# Editing a minibinder against the Legionella hemin binding protein Hbp

Target, Hbp: MKFQKLAFALPFLISQSVFAVSPDQPDACPQPEAFAAVGVNEVEFDELSSMWAAYRTSSSFETAHQWTLIVAPIDAENASDALNQANKALPGLTLNYGPEGEDGMWACLYSNANESLMAIAVTPPVLGDVKRLINKFNLKAIH

Starting binder: MEKIKERFEELRKLKDSIDEEYIDIFLIQGFLIFKFMLKKYMKEPSPPLERRLEKAYELLIKLFERAKEKQEREEEENE

A model of the two together, with the target as the first chain:
């Protein structure tokens, strides 16, 4: 455990070159209709809030980029119910902000009409490489 | 404005102290939403956005504390 913390710190200093290879700005954020056509396929329960998150690790959502989509919070009885509620909410999302770039990624923020639910779409995809995402965030902490 | 920047720096330090295996989907979403809402707030401050950032911060602190506690328990069990 202790050695991993030291090794984790070193890549941040060397990763300065990552900013030189930042992905191109998306022409537009994905449309909610594209979210609905693909759907989310994973859920996770949060014991702290007793709420669910639903997500899709990677999809183009009819854009030139691959995005992770995360939808939360969802008040559901179980995983199947959470997934169904999330998918039903997708066409009703409204884009609130984006595409906005930071730390080698682009993000789009959405909500439903009463703002009880938020969604974020991020490119490049983030859930398959949490360590890489954390490294990118730490690079911007130098600013 | 200064208070919110201090809160972001606090969250960044908390994130840096947590090994990747303890970062869950709720922490990822919450941190990203805070980061990009803060960027919007810095360009166009408003009371509604400030309130949303305050609520996001309160949730994030709880999520980071839970992750930190889980990490510390597992480190003690392995020693």
């Amino acid at each position: 455990m202790k050695f991993q913390k030291l090794a984790f710190a070193l890549p941040f200093l060397i990763s300065q070159s990552v900013f030189a290879v930042s992905p191109d700005q998306p022409d537009a954020c994905p449309q909610p209709e594209a979210f609905a056509a693909v759907g989310v396929n994973e859920v996770e329960f949060d014991e702290l809030s007793s709420m669910w998150a639903a997500y899709r690790t990677s999809s183009s959502f009819e854009t030139a980029h691959q995005w992770t989509l995360i939808v939360a919070p969802i008040d559901a009885e179980n995983a199947s119910d959470a997934l169904n509620q999330a998918n039903k909410a997708l066409p009703g999302l409204t884009l609130n902000y984006g595409p906005e770039g930071e730390d080698g990624m682009w993000a789009c923020l959405y909500s439903n009409a009463n703002e009880s639910l938020m969604a974020i779409a991020v490119t490049p995809p983030v859930l398959g490489d949490v360590k890489r995402l954390i490294n990118k965030f730490n690079l911007k902490a130098i600013h | 404005m200064e208070k919110i920047k201090e809160r972001f720096e606090e969250l960044r330090k908390l994130k840096d102290s947590i090994d990747e295996e303890y970062i869950d989907i709720f922490l990822i979403q919450g941190f990203l939403i805070f980061k990009f809402m803060l960027k919007k707030y810095m360009k166009e401050p408003s009371p509604p956005l400030e309130r949303r950032l305050e609520k996001a911060y309160e949730l994030l602190i709880k999520l980071f504390e839970r992750a930190k506690e889980k990490q510390e328990r597992e480190e003690e069990e392995n020693e």

All structures and changes in binding described here were predicted by a computational model, and none was measured.

## Trial 1

The edits R12Y, K35Q and K43R together lowered computed binding. In the binder's second helix, K35 had formed a salt bridge with target D103, and K43 another with target E100. In a shifted pose, Q35 and R43 hydrogen-bonded instead to the target's F137 backbone and Y97, while Y12 reached target N138. These new contacts apparently did not repay the lost charge pairs. The starting design remained the parent sequence.

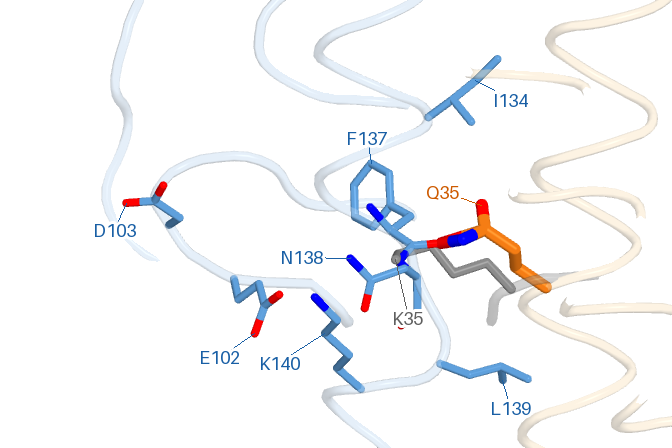
K35Q, with the old side chain in gray, the new one in orange and target residues, including E102, D103 and F137, in blue. Each close-up shows one of several predicted models, with close polar atoms joined by dashes; the text counts only contacts that most of the models share.

## Trial 2

With E21T and K35L, computed binding went down. The binder's loop position 21 had no stable contact before or after. L35, being uncharged, could not keep the salt bridge to target D103 and only grazed E102 as the pose moved. That loss was the likelier cause, and neither edit was kept.

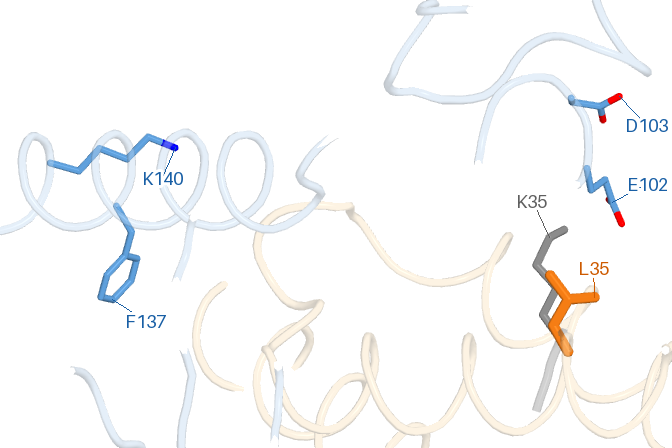
K35L near target E102, D103, F137 and K140.

## Trial 3

I25V and P48K raised computed binding sharply. At the start of the binder's second helix, I25 had rested against target E44, Y55, I70 and L127. The shorter V25 kept those neighbors, added A53 and made a backbone hydrogen bond to E44 in an adjusted pose. Binder K48, in the third helix, only brushed target E115. Valine may have let the helix sit closer, though its effect was not isolated. Both edits entered the parent sequence.

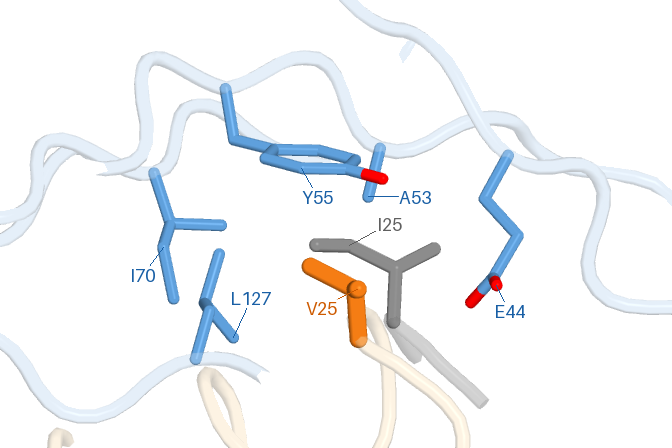
I25V among target E44, A53, Y55, I70 and L127.

## Trial 4

Computed binding fell steeply with Q29S and K40R. Binder Q29 had lain against target I70 and A72 and hydrogen-bonded to the backbone of M118. S29 retained only I70, probably because serine was too short to span these strands. Binder R40 leaned on target Y97 just as lysine had. The pair was discarded.

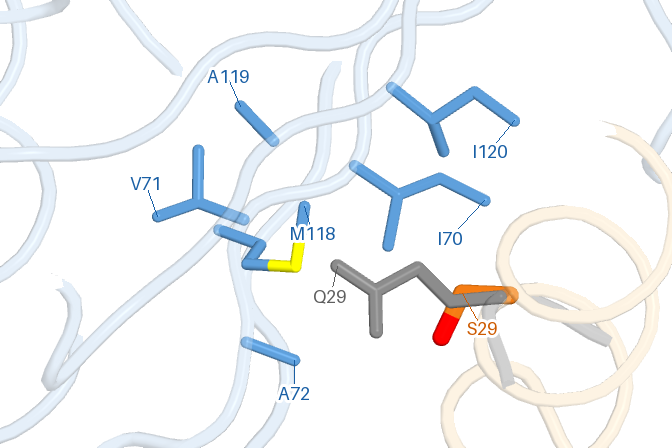
Q29S beside target I70, A72 and M118.

## Trial 5

F26Y and L32F, both in the second helix, sent computed binding far down. Binder Y26 hydrogen-bonded to the target backbone from E44 to D46 but gave up phenylalanine's contacts with S49, M51, A72 and P73. Binder F32 spread beyond target M105 to E102, A107 and I120. The pose moved and binder V25 lost its backbone bond, suggesting that the added bulk displaced the helix. The parent sequence stood.

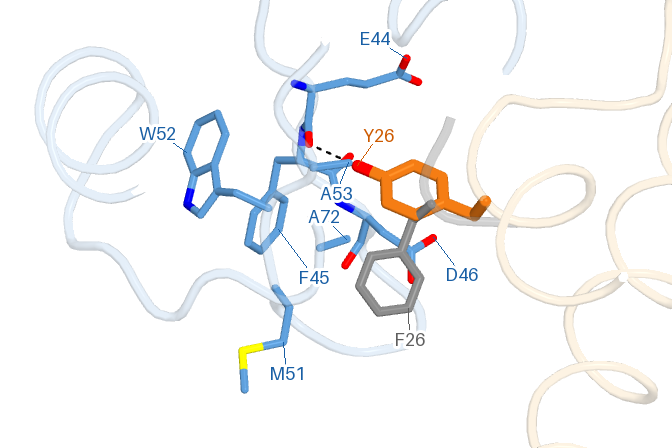
F26Y with target E44, F45, D46 and A53.

## Trial 6

Combining R12K, E21D and K39S caused a large drop in computed binding. Binder K39 had paired with the target's acidic E100 and E102, whereas S39 offered them only neutral hydrogen bonds. The shorter D21 also lost the salt bridge from binder E21 to target K140, and position 12 stayed out of contact. Either lost pairing could have mattered. None of the edits was retained.

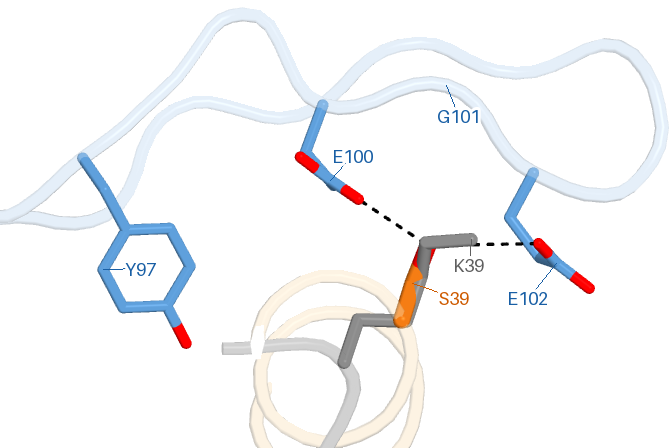
K39S facing target Y97, E100, G101 and E102.

## Trial 7

After V25G, L32E and R66L, computed binding went down heavily. No reliable pose emerged, so only the old contacts offered clues. Glycine removed the binder side chain nestled against target Y55, I70 and L127, glutamate put a charge where leucine had met target M105, and L66 replaced an arginine resting on target L48. Losing nonpolar packing was a plausible cause, and the variant was set aside.

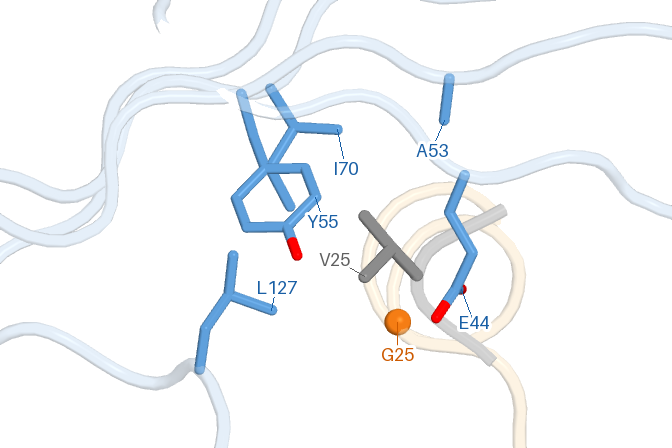
V25G, with the variant laid onto the earlier design's pose, near target Y55, I70 and L127.

## Trial 8

R12L, K35R and F36L cut computed binding substantially. Binder F36 had covered target E100, E102, M105, A107 and L109. The smaller L36 kept E100 and A107 and touched Y97, suggesting that the patch preferred a broad ring. Although still positive, binder R35 left target D103 for A141 in a shifted pose, and binder V25 lost its backbone bond. L12 made no lasting contact. The parent sequence was unchanged.

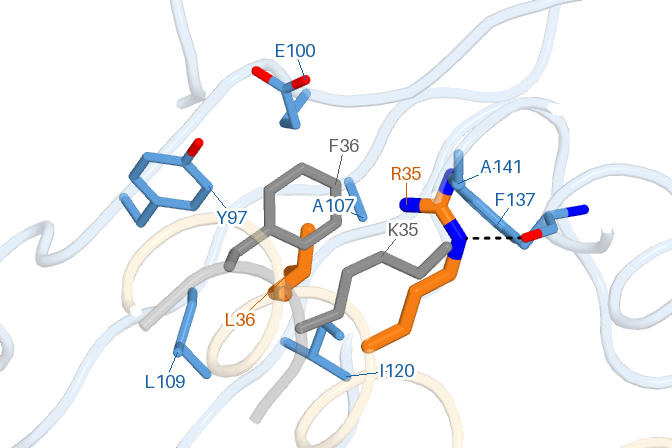
F36L and K35R with target Y97, E100, A107, L109 and A141.

## Trial 9

Computed binding declined with L32M, R52I and N78D. Binder M32 traded leucine's contact with target M105 for I120 and V122, and binder F36 lost M105 too. In the third helix, I52 could not replace arginine's salt bridge to target E115, while position 78 remained off the interface. Uncovering M105 or losing the charge pair may have been responsible. These edits were dropped.

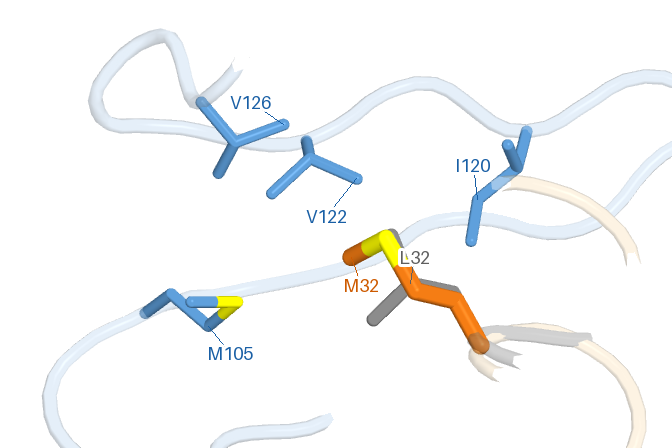
L32M among target M105, I120, V122 and V126.

## Trial 10

The edits E21Q, Q29Y and L63E drove computed binding far down. The model could not place this binder with confidence. Q21 removed the charge that had paired with target K140, Y29 brought a large ring to the site by target I70 and A72, and E63 put an acid where leucine had touched target L48. Any of these could have hurt, and none was carried forward.

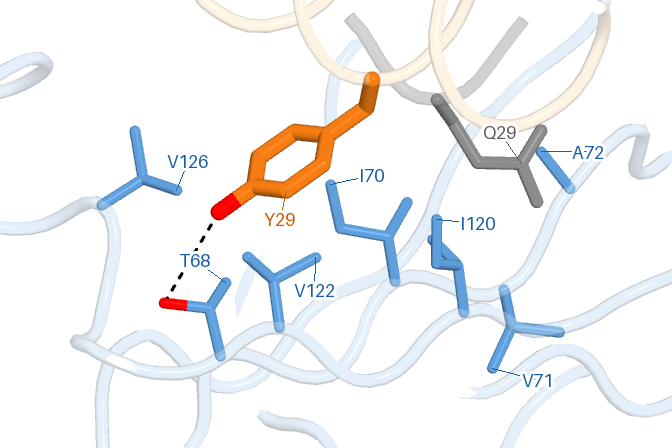
Q29Y near target I70, V71, A72 and I120.

## Trial 11

F26W with K62F lowered computed binding by a wide margin. Binder W26 kept most of phenylalanine's neighbors, exchanging target S49 for W52, but the adjacent V25 lost its backbone hydrogen bond to target E44. Binder position 62 had no stable contact either way. As with tyrosine, a larger ring at 26 may have disturbed the seating of the helix. The parent sequence stayed.

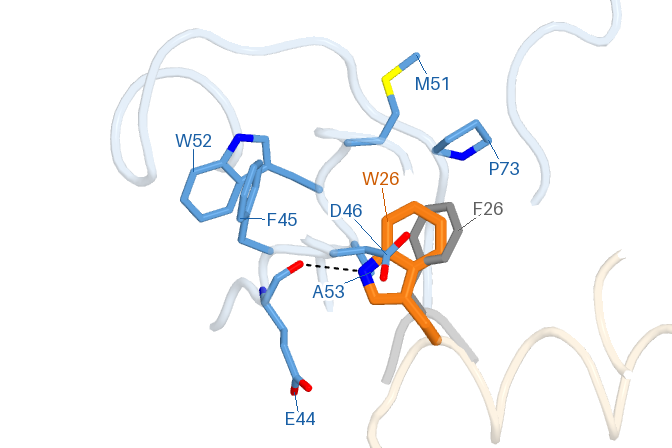
F26W against target D46, M51, W52, A53 and P73.

## Trial 12

With Q29L, K40Y and R66Y, computed binding dropped sharply. Binder L29 touched target I70, A72 and I120, but its nonpolar side chain could not hydrogen-bond to the M118 backbone. Binder Y40 and Y66 kept their predecessors' partners, target Y97 and L48, while binder K39 lost its salt bridge to target E100. Packing alone seemed insufficient at position 29. The edits were not adopted.

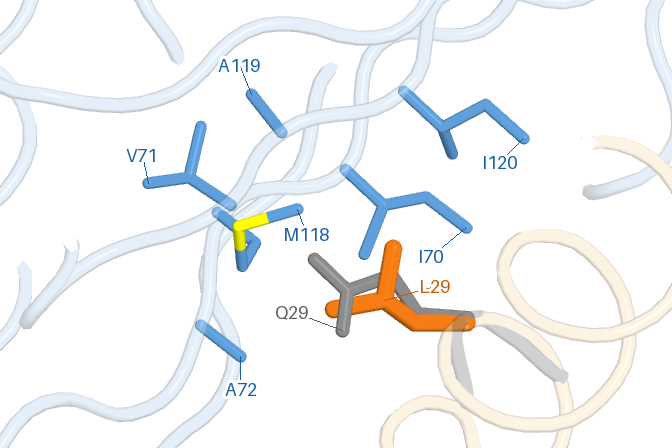
Q29L beside target I70, A72, M118 and I120.

## Trial 13

Computed binding went up with F26R, L49A and A56I. Binder R26 kept only target D46 and P73 from phenylalanine's wider footprint, and binder Q29 gained a hydrogen bond to the target's A72 backbone. Positions 49 and 56, in the third helix, made no stable contact before or after. A flexible, positive side chain may have suited the acidic D46 better than a ring, but no salt bridge appeared, and the contacts did not fully explain the gain. All three edits joined the parent sequence.

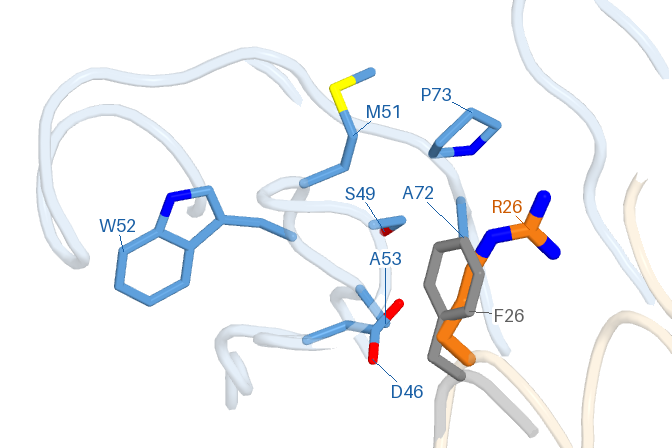
F26R near target D46, M51, A53 and P73.

## Trial 14

R52V and L63V, both in the third helix, produced a steep fall in computed binding. Binder V52 lost the salt bridge to target E115, although binder K48 picked up that partner as the pose moved. The shorter V63 still met target L48 but no longer reached S49. Both original side chains may have helped hold this helix in position, and both were left in place.

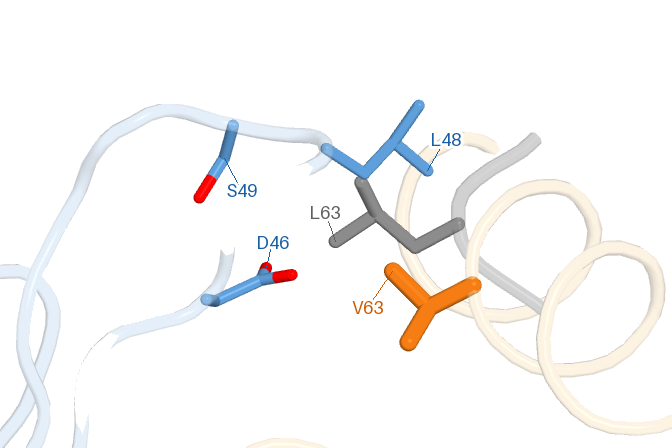
L63V next to target D46, L48 and S49.

## Trial 15

E20T and K39Q took computed binding a long way down. Binder E20 had only skimmed target K131 and N135, so T20 gave up little. K39, however, had made salt bridges with target E100 and E102 and a hydrogen bond to the G101 backbone. In the altered pose, Q39 merely brushed them. Together with the serine trial, this pointed to a need for positive charge at 39. The variant was discarded.

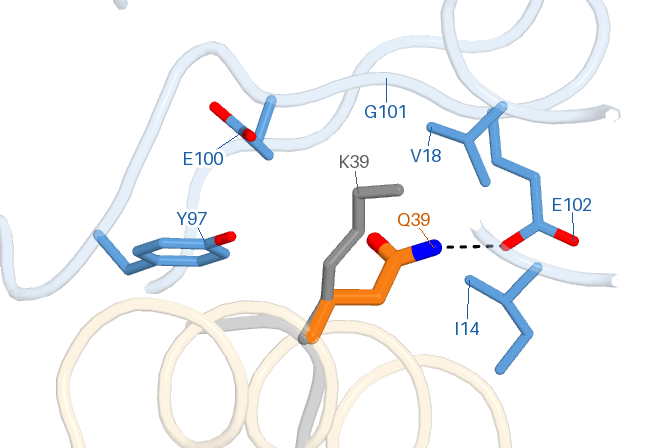
K39Q, with the old binder laid onto the new pose, near target Y97, E100, G101 and E102.

## Trial 16

D24S, Q29H and R66K raised computed binding. Binder D24, in the loop before the second helix, had sat close to the like charges of target E44 and D46. S24 removed that likely repulsion and hydrogen-bonded to D46. Binder H29 lost the bond to the target's A72 backbone but kept the one to M118, while lying against I70, A72 and M118. Binder K66 rested on target L48 in place of arginine's hydrogen bond to its backbone. The edits were kept together, with their separate contributions unknown.

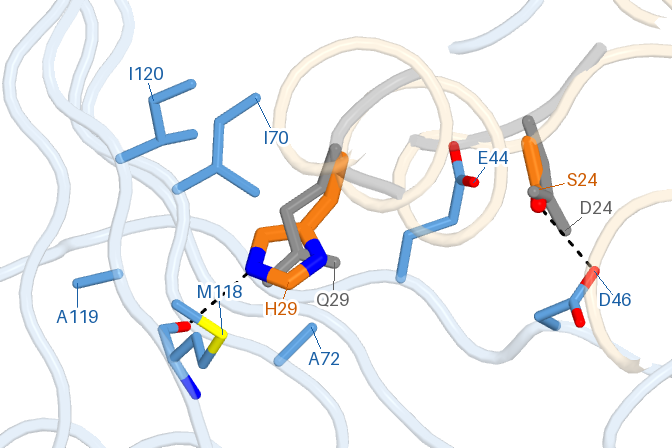
Q29H and D24S with target E44, D46, I70, A72 and M118.

## What the predictions favor

The best design came from trial 16 and carried D24S, I25V, F26R, Q29H, P48K, L49A, A56I and R66K. Its computed binding was far above that of the start, and its interface was predicted with confidence.

Final binder: MEKIKERFEELRKLKDSIDEEYISVRLIHGFLIFKFMLKKYMKEPSPKAERRLEKIYELLIKLFEKAKEKQEREEEENE

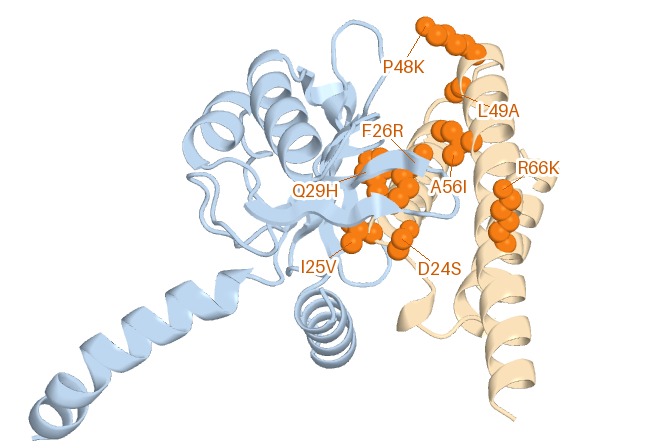
The whole final complex, with the target in pale blue, the binder in pale orange and side chains that differ from the start as orange spheres.

Every trial combined edits, so preferences at single positions are inferences. The binder's second helix carried most of the interface. The predictions favored a compact nonpolar residue at 25, against target Y55, I70 and L127, with its backbone bonded to E44. Position 29 did best with glutamine or histidine, which could both pack on the strands and hydrogen-bond to the target's M118 backbone. Binder I33 and the ring of F36 covered the nonpolar patch formed by target M105, A107, L109, M118 and I120.

Around this core, the acidic target favored lysines at binder positions 35, 39 and 43, facing D103, E102 and E100. Near target D46, the preferred design had a neutral hydrogen-bonding residue at 24 and arginine at 26. The third helix added R52 against target E115 and L63 against target L48 and S49.

The predictions argued against neutralizing those positive residues, enlarging the ring at 26, shrinking F36 or L63, and placing glycine at 25 or serine, leucine or tyrosine at 29. Every variant that replaced binder L32 also fared worse. New contacts seldom seemed to compensate when a salt bridge or a backbone hydrogen bond was lost.